The site on this bacterial cyclic nucleotide-binding domain-containing protein posed a problem of mixed chemistry. Its loops were rich in glutamate, yet arginines and the nonpolar side chains of Trp57, Val63 and Phe124 lay close by. A binder had to satisfy both kinds of charge while covering greasy surface.

Target sequence: MNFIWSNIFRDKKDAEDNTLELLRKVPIFAELKKRELSEFQRISHSRSYEKSETIFWEGEPGVGMYIIQSGRVQITQKCDEHSTGNILAELKNGDFFGELALLDDSPRSACAIAAEPTKVIGIFRPDLLSLFDRKPHLAISVLFKLADMIGNRLKATNQELKKLQEKLNTGKTS

The starting binder was a nanobody: QVQLVESGGGLVQAEGSLRLSCLVSGDVSSLYNMGWYRQAPGKQREFVARIYYGGRKDYADSVRGRFTISKDNSKKTLYLQMGSLQPEDTAVYYCRLGEFGDYWGQGTQVTVSS

The two are predicted to dock like this:
Amino acid sequence: MNFIWSNIFRDKKDAEDNTLELLRKVPIFAELKKRELSEFQRISHSRSYEKSETIFWEGEPGVGMYIIQSGRVQITQKCDEHSTGNILAELKNGDFFGELALLDDSPRSACAIAAEPTKVIGIFRPDLLSLFDRKPHLAISVLFKLADMIGNRLKATNQELKKLQEKLNTGKTS
Amino acid sequence: QVQLVESGGGLVQAEGSLRLSCLVSGDVSSLYNMGWYRQAPGKQREFVARIYYGGRKDYADSVRGRFTISKDNSKKTLYLQMGSLQPEDTAVYYCRLGEFGDYWGQGTQVTVSS
Repeated sequence: MNFIWSNIFRDKKDAEDNTLELLRKVPIFAELKKRELSEFQRISHSRSYEKSETIFWEGEPGVGMYIIQSGRVQITQKCDEHSTGNILAELKNGDFFGELALLDDSPRSACAIAAEPTKVIGIFRPDLLSLFDRKPHLAISVLFKLADMIGNRLKATNQELKKLQEKLNTGKTS
Repeated sequence: QVQLVESGGGLVQAEGSLRLSCLVSGDVSSLYNMGWYRQAPGKQREFVARIYYGGRKDYADSVRGRFTISKDNSKKTLYLQMGSLQPEDTAVYYCRLGEFGDYWGQGTQVTVSS
């Protein structure tokens, strides 16, 4: 193997790869080629949040999606100015949230709150749509993975619903 | 590109008032999440106030009731109305813009004399 090529790839890899490797860990991007991931990197933006900072509130317009580069994010409902509300999920490095912005611009269904100092990569909805319009094969790949994820979340939700129904039936037959 | 320019800082007596402005220039379709931060000499930068896209406001405990954040989307300007100023409020005040992206102004000095 060419040693010069190895060194060039390593240096360029280190500068690019933190963002590209983060993007590849996101399931909807996992099967994309490096060129395709670079398109997402070019439209991505970094933002830092302090502990207890609200990233977005339930009911706000969904303007894009986020990928956690470092830190921890709690997804909650019925949050208010000083209350986290009911925690639905806790997300960490490599996880993503706000992804429903890929589908439409409907209001946020939950709050997202930084549980510790957190750095994210954000992708704005119009930039996603413009990229998908320019690269429809890319869009098909991403949207198919998103549909697979939604299906898996639906299955998990159905399992939890079954568990709650069993608990309620046990309580009601007494 | 997006640029933020703060203005309205200066020297003021204790218990006085100031209004800071942050003019946003560049291609911004809307004033999304914006905030004010400050840094006193020898201290870490600290949060002051934040206004969310939907209009919700958040304040540091040290300024709650004395400071008011607001925005004017037509002028692309963020404001911080500061009342009942104390020497402890002396700092460089920075404007911050972004839900996507992280843009900071160069800061404006506020000095409160006793």

Residues were numbered sequentially along each chain, not by an antibody scheme. All structures and effects came from computation, not experiment. Each design was compared with the parent sequence, the best found up to that point, and every mutation was made in the binder.

## Design 1: Gly101→Asp

Gly101, in the binder's CDR3 loop, grazed target His45, Ser46 and Arg47. The Gly101→Asp mutant looked like a step backward in predicted binding. No reliable pose emerged, perhaps because the loop needed glycine's small size or flexibility.

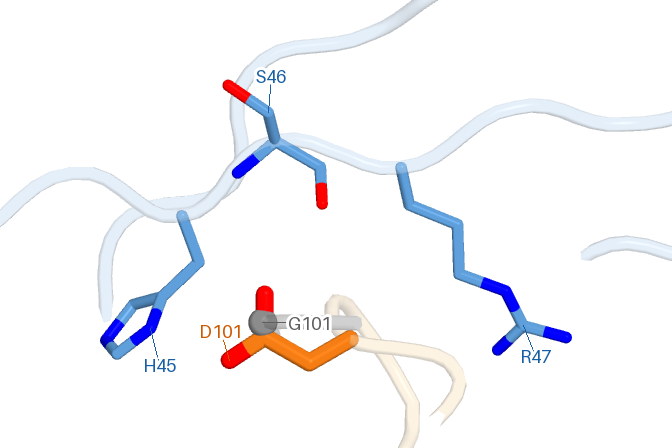
Gly101→Asp beside target His45, Ser46 and Arg47, with the old residue gray, the new orange and the target blue. Each close-up shows one of several predicted models, with close polar atoms joined by dashes; the discussion ignores those that don't recur across predictions.

## Design 2: Tyr32→Arg, Asn33→Trp, Arg96→Gln

In CDR1, Tyr32 packed against target Val63 and Phe124, and Asn33 brushed Ile55. Arg96 of CDR3 lay against the like-charged target Arg47 and hydrogen-bonded to the Ser48 backbone. The predicted affinity of the triple mutant trailed that of the parent sequence. Its placement was uncertain, and no single mutation could be blamed.

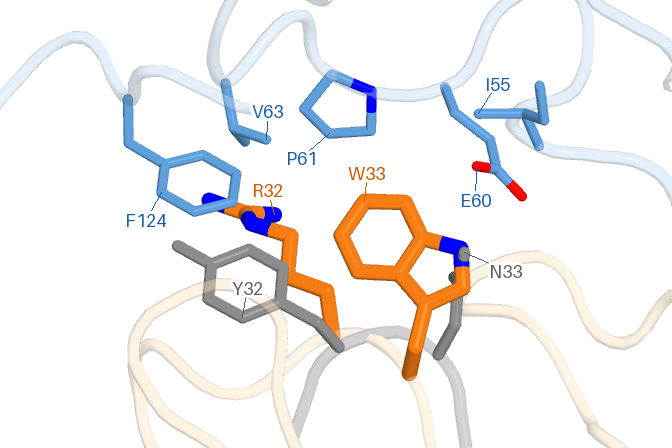
Tyr32→Arg and Asn33→Trp near target Ile55, Val63 and Phe124.

## Design 3: Gly101→Phe

An aromatic ring replaced the glycine that skimmed target residues 45 to 47. Predicted binding was impaired, and the complex could not be modelled confidently. With both aspartate and phenylalanine disfavored, room or backbone shape seemed more important than charge.

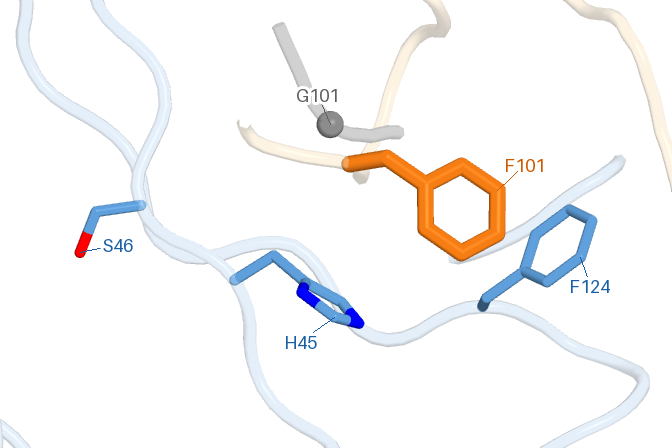
Gly101→Phe near target His45, Ser46 and Phe124.

## Design 4: Tyr32→Met

Methionine replaced the ring resting on target Val63 and Phe124. The modelled association seemed to deteriorate, leaving no dependable pose. A flexible chain may have covered this patch less well than a flat ring.

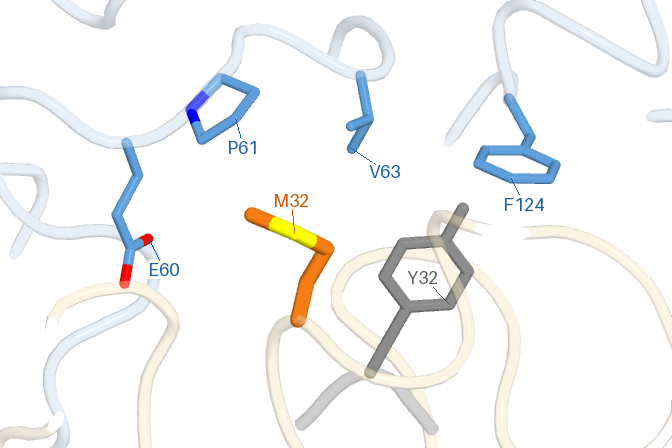
Tyr32→Met near target Pro61, Val63 and Phe124.

## Design 5: Phe100→Ile

Phe100 of CDR3 packed against target His45, Val63, Gly64, Tyr66 and residues 122 to 124. Phe100→Ile helped predicted binding and was carried forward. Isoleucine touched the same residues, while binder Arg50 no longer sat close to target Arg47. Eased repulsion may have contributed, although the packing itself offered no explanation.

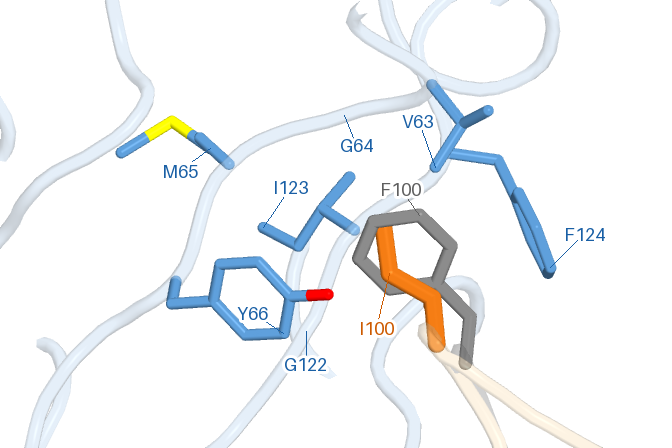
Phe100→Ile among target Val63, Tyr66 and Phe124.

## Design 6: Asn33→Gln, Arg50→Lys, Tyr52→Asn

Asn33 now hydrogen-bonded to the target's Ile55 backbone. In CDR2, Arg50 formed a salt bridge with target Glu53, while Tyr52 packed on Thr54 and Trp57 and bonded to the Thr54 backbone. The mutations rendered the binder more potent in the model, and this became the parent sequence.

The pose shifted. Gln33 and Asn52 both hydrogen-bonded to target Glu60, and all three new side chains packed on Trp57. Lys50 kept the salt bridge and bonded to the Thr54 backbone, despite lying near target Arg47. The binder's framework joined in, Tyr37 bonding to target Glu53 and Phe47 packing on Glu50 and Glu53. Hydrogen-bond donors plausibly suited this acidic loop, but the credit was shared.

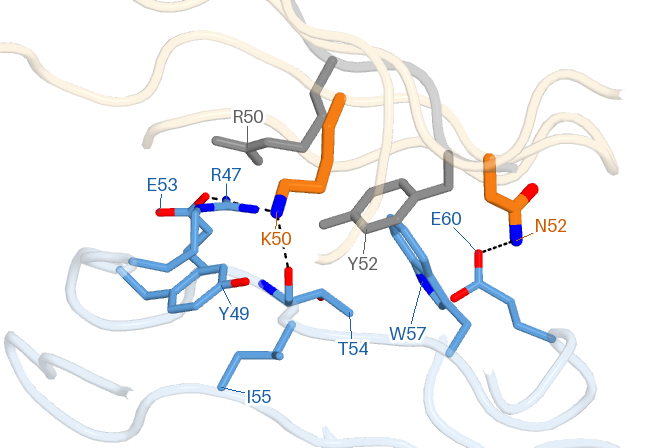
Arg50→Lys and Tyr52→Asn near target Glu53, Thr54, Trp57 and Glu60.

## Design 7: Arg56→Asn, Ile100→Lys, Gly101→Asn

Arg56 of CDR2 packed on target Trp57 and bonded to the Cys79 backbone. Ile100 occupied the patch around target Val63, and Gly101 grazed His45 and Phe124. This mutant looked like a large step backward computationally, with no credible pose. Placing a charge on nonpolar surface and losing the glycine were both possible causes.

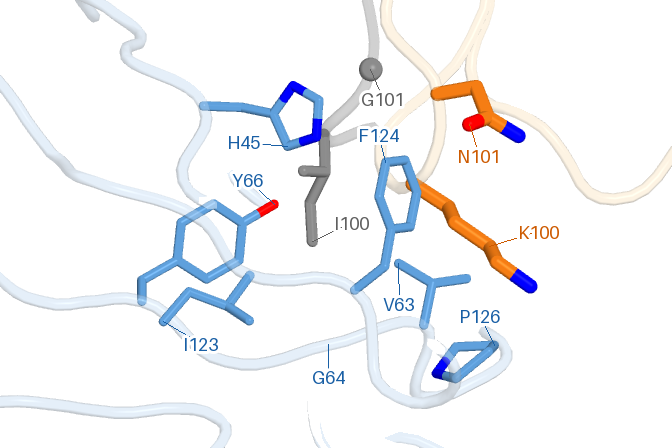
Ile100→Lys and Gly101→Asn, overlaid on the parent's pose near target His45, Val63 and Phe124.

## Design 8: Gln33→Ile, Asn52→Tyr, Asp102→Tyr

Gln33 and Asn52 shared target Trp57 and Glu60, whereas Asp102 of CDR3 had no steady partner. Predicted affinity fell far below that of the parent sequence. No trustworthy pose remained, possibly because both amides serving Glu60 were gone.

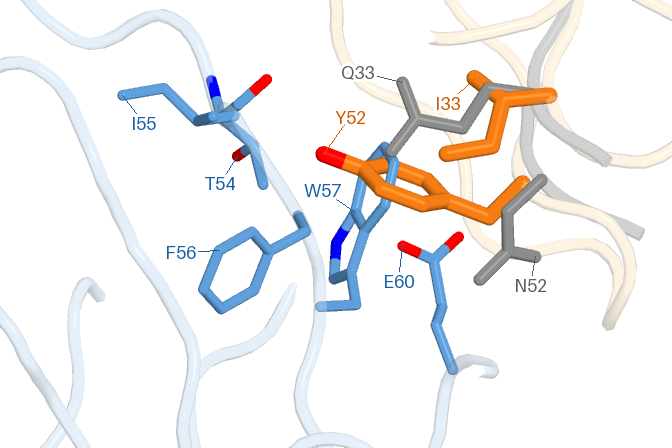
Asn52→Tyr and Gln33→Ile, overlaid on the parent's pose near target Trp57 and Glu60.

## Design 9: Asn52→Val

Valine replaced the similarly sized amide that bonded to target Glu60. Predicted binding was severely impaired. Val52 still packed on target Trp57 and Glu60 but could not hydrogen-bond. Binder Gln33 also lost Trp57, and binder Asp58 lost its bonds to Thr54, suggesting that the amide supported a wider network.

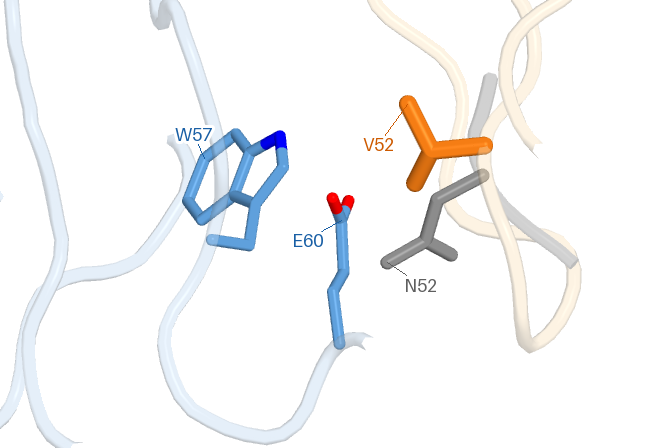
Asn52→Val beside target Trp57 and Glu60.

## Design 10: Tyr59→Phe

Tyr59 of CDR2 had no persistent target contact. With its hydroxyl removed, the modelled association seemed to improve, and the mutation was kept. Phe59 only brushed target Glu81, too little to explain the gain.

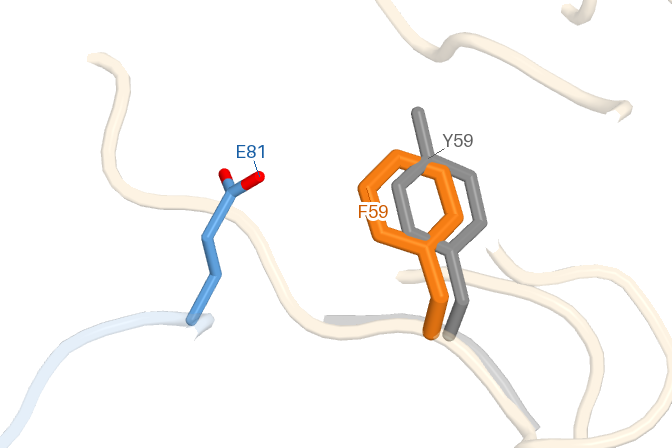
Tyr59→Phe beside target Glu81.

## Design 11: Gln33→Tyr

Gln33 packed on target Trp57 and bonded to Glu60 and the Ile55 backbone. Gln33→Tyr hurt predicted binding badly. Tyrosine kept the Glu60 bond, added packing on target Phe56 and exchanged the Ile55 backbone bond for one to Trp57. However, binder Tyr37 and Phe47 lost contacts with target Arg47 and Glu50, respectively. The larger ring may have disturbed how the binder sat.

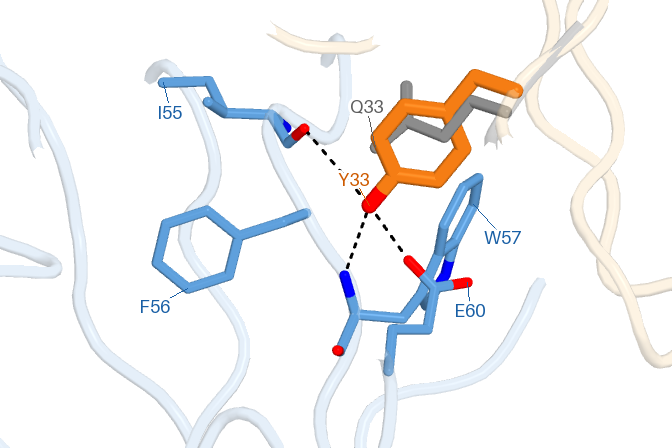
Gln33→Tyr near target Ile55, Phe56, Trp57 and Glu60.

## Design 12: Asp58→Ser

Asp58 of CDR2 bonded to both the side chain and backbone of target Thr54 and packed on Trp57. Serine rendered the binder neither more nor less potent in the model, so the parent sequence stood. Ser58 retained the side-chain bond, which apparently sufficed, while framework contacts rearranged.

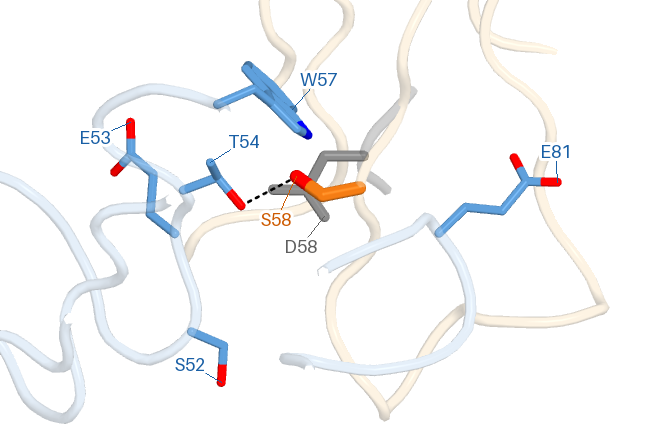
Asp58→Ser near target Thr54 and Trp57.

## Design 13: Asp58→Tyr

The same partner of target Thr54 was replaced with tyrosine. This mutant looked like a major setback for predicted binding and had no convincing pose. Since serine was tolerated, bulk was a likelier cause than lost charge.

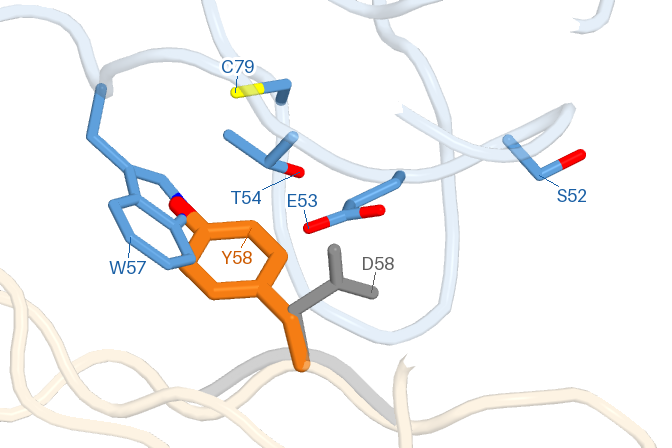
Asp58→Tyr, overlaid on the parent's pose near target Thr54 and Trp57.

## Design 14: Arg56→Lys, Asp58→Ser, Glu99→Tyr

Arg56 and Asp58 flanked target Trp57. Glu99 of CDR3 packed on target Phe56, Val63 and Tyr66, bonded to Tyr66 and formed a salt bridge with Arg108, but lay near the like-charged Glu60. The predicted affinity of this design exceeded that of the parent sequence, which it replaced.

Tyr99 packed on target Phe56, Glu60 and Val63 and bonded to Arg108 and the Pro61 backbone. Lys56 stayed on Trp57 and bonded to the target's Glu58 backbone, while Ser58 held Thr54. Removing acidic groups near an acidic loop probably helped, although Asp58→Ser alone had been neutral and neither other mutation was isolated.

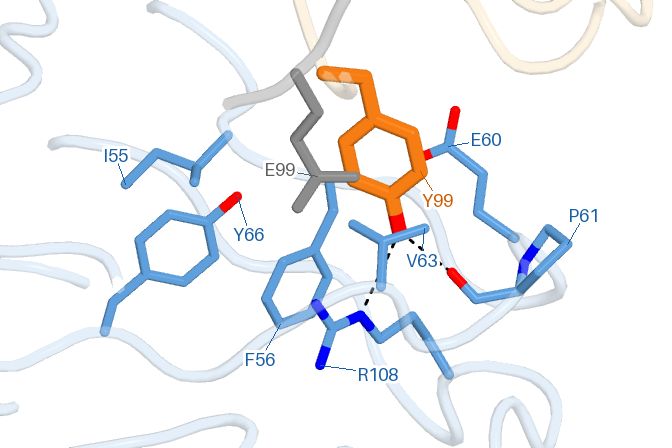
Glu99→Tyr among target Phe56, Glu60, Pro61, Val63 and Arg108.

## Design 15: Tyr99→His, Gly101→Leu, Asp102→Tyr

Tyr99 spanned target Phe56, Glu60 and Arg108. Gly101 bonded through its backbone to target Arg47, on which Asp102 packed. Predicted binding was impaired. His99 retained only target Val63, and Leu101 lost the backbone bond. These losses presumably outweighed a new bond from Tyr102 to target Tyr49.

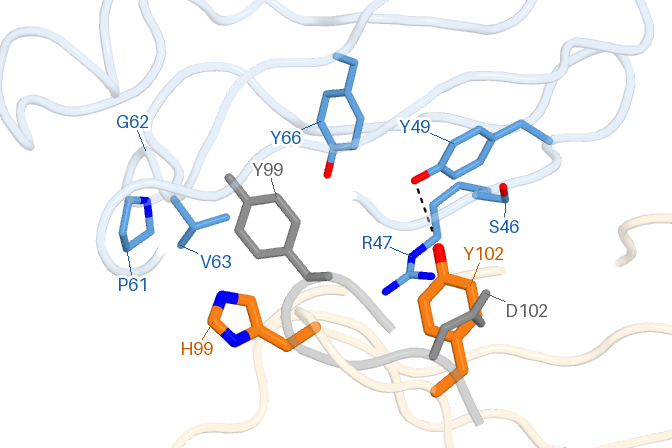
Tyr99→His and Asp102→Tyr near target Arg47, Tyr49 and Val63.

## Design 16: Ile100→Ala

By this stage Ile100 packed only on target Val63. With alanine, the modelled association seemed to hold, and the parent sequence was retained. Ala100 merely grazed target Arg47, suggesting that position 100 now contributed little.

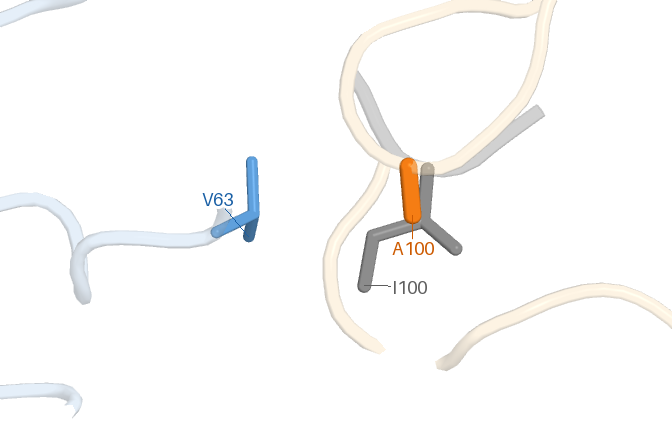
Ile100→Ala beside target Val63.

## Design 17: Lys57→Asp

Lys57 of CDR2 lightly touched target Trp57, Asp80 and Glu81. Reversing its charge neither helped nor hurt predicted binding and was not adopted. Asp57 remained peripheral, and binder Phe59 and Arg64 lost their contacts with target Glu81, which appeared dispensable.

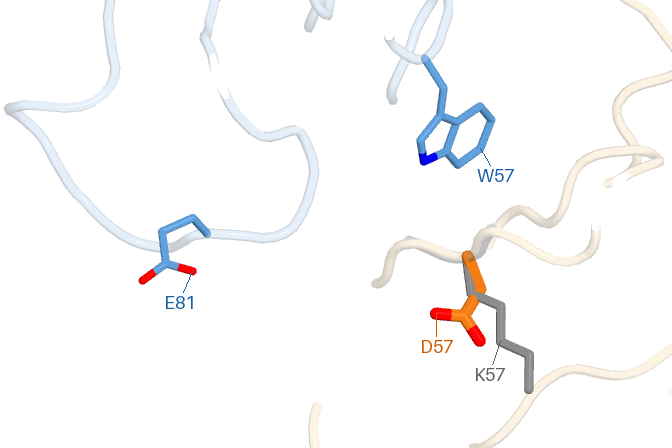
Lys57→Asp near target Trp57 and Glu81.

## Design 18: Tyr53→Asn, Ser58→Thr, Asp102→Gly

Tyr53 of CDR2 packed on target Glu60 and Pro61, Ser58 bonded to Thr54, and Asp102 rested on Arg47. The mutations rendered the binder far less potent in the model, with no well-defined pose. Losing the ring against proline was one possible cause among the three changes.

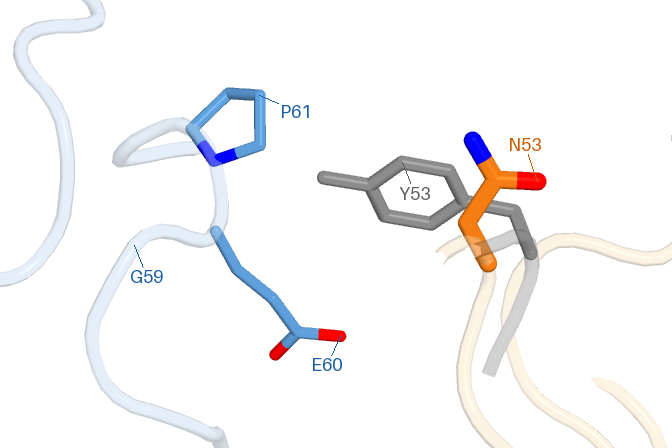
Tyr53→Asn, overlaid on the parent's pose near target Gly59, Glu60 and Pro61.

## What the predictions favored

Design 14 was the best overall, with a confidently modelled interface and far better predicted binding than the start. It carried Asn33→Gln, Arg50→Lys, Tyr52→Asn, Arg56→Lys, Asp58→Ser, Tyr59→Phe, Glu99→Tyr and Phe100→Ile.

Final sequence: QVQLVESGGGLVQAEGSLRLSCLVSGDVSSLYQMGWYRQAPGKQREFVAKINYGGKKSFADSVRGRFTISKDNSKKTLYLQMGSLQPEDTAVYYCRLGYIGDYWGQGTQVTVSS

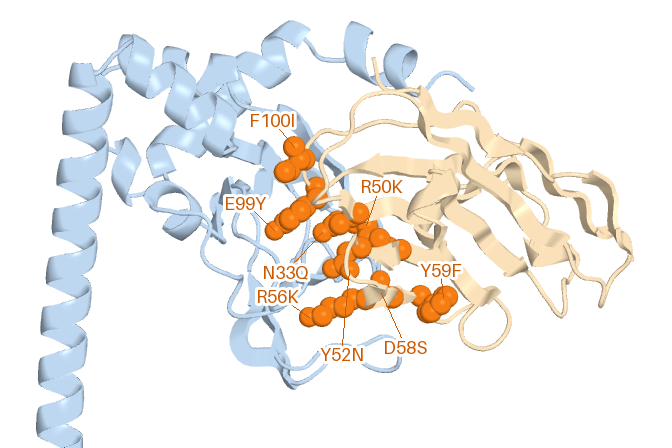
The final complex, with the target pale blue, the binder pale orange and mutated side chains as orange spheres.

The predictions favored a binder that surrounded target Trp57 while donating hydrogen bonds to the neighboring glutamates. Amides at binder positions 33 and 52 served Glu60, and Lys50 and Arg96 paired with Glu53. Binder Tyr37, Arg45 and Phe47 extended the interface over target Glu50 and Glu53. A small polar residue at binder position 58 suited Thr54, while tyrosines at 53 and 99 covered the surface around Pro61 and Val63. Binder positions 57 and 100 tolerated aspartate and alanine, respectively.

The predictions disfavored valine at binder position 52, tyrosine at 33 or 58 and, in the starting pose, methionine at 32. Every design that replaced Gly101 also fared worse, so glycine remained the favored residue beside target Arg47.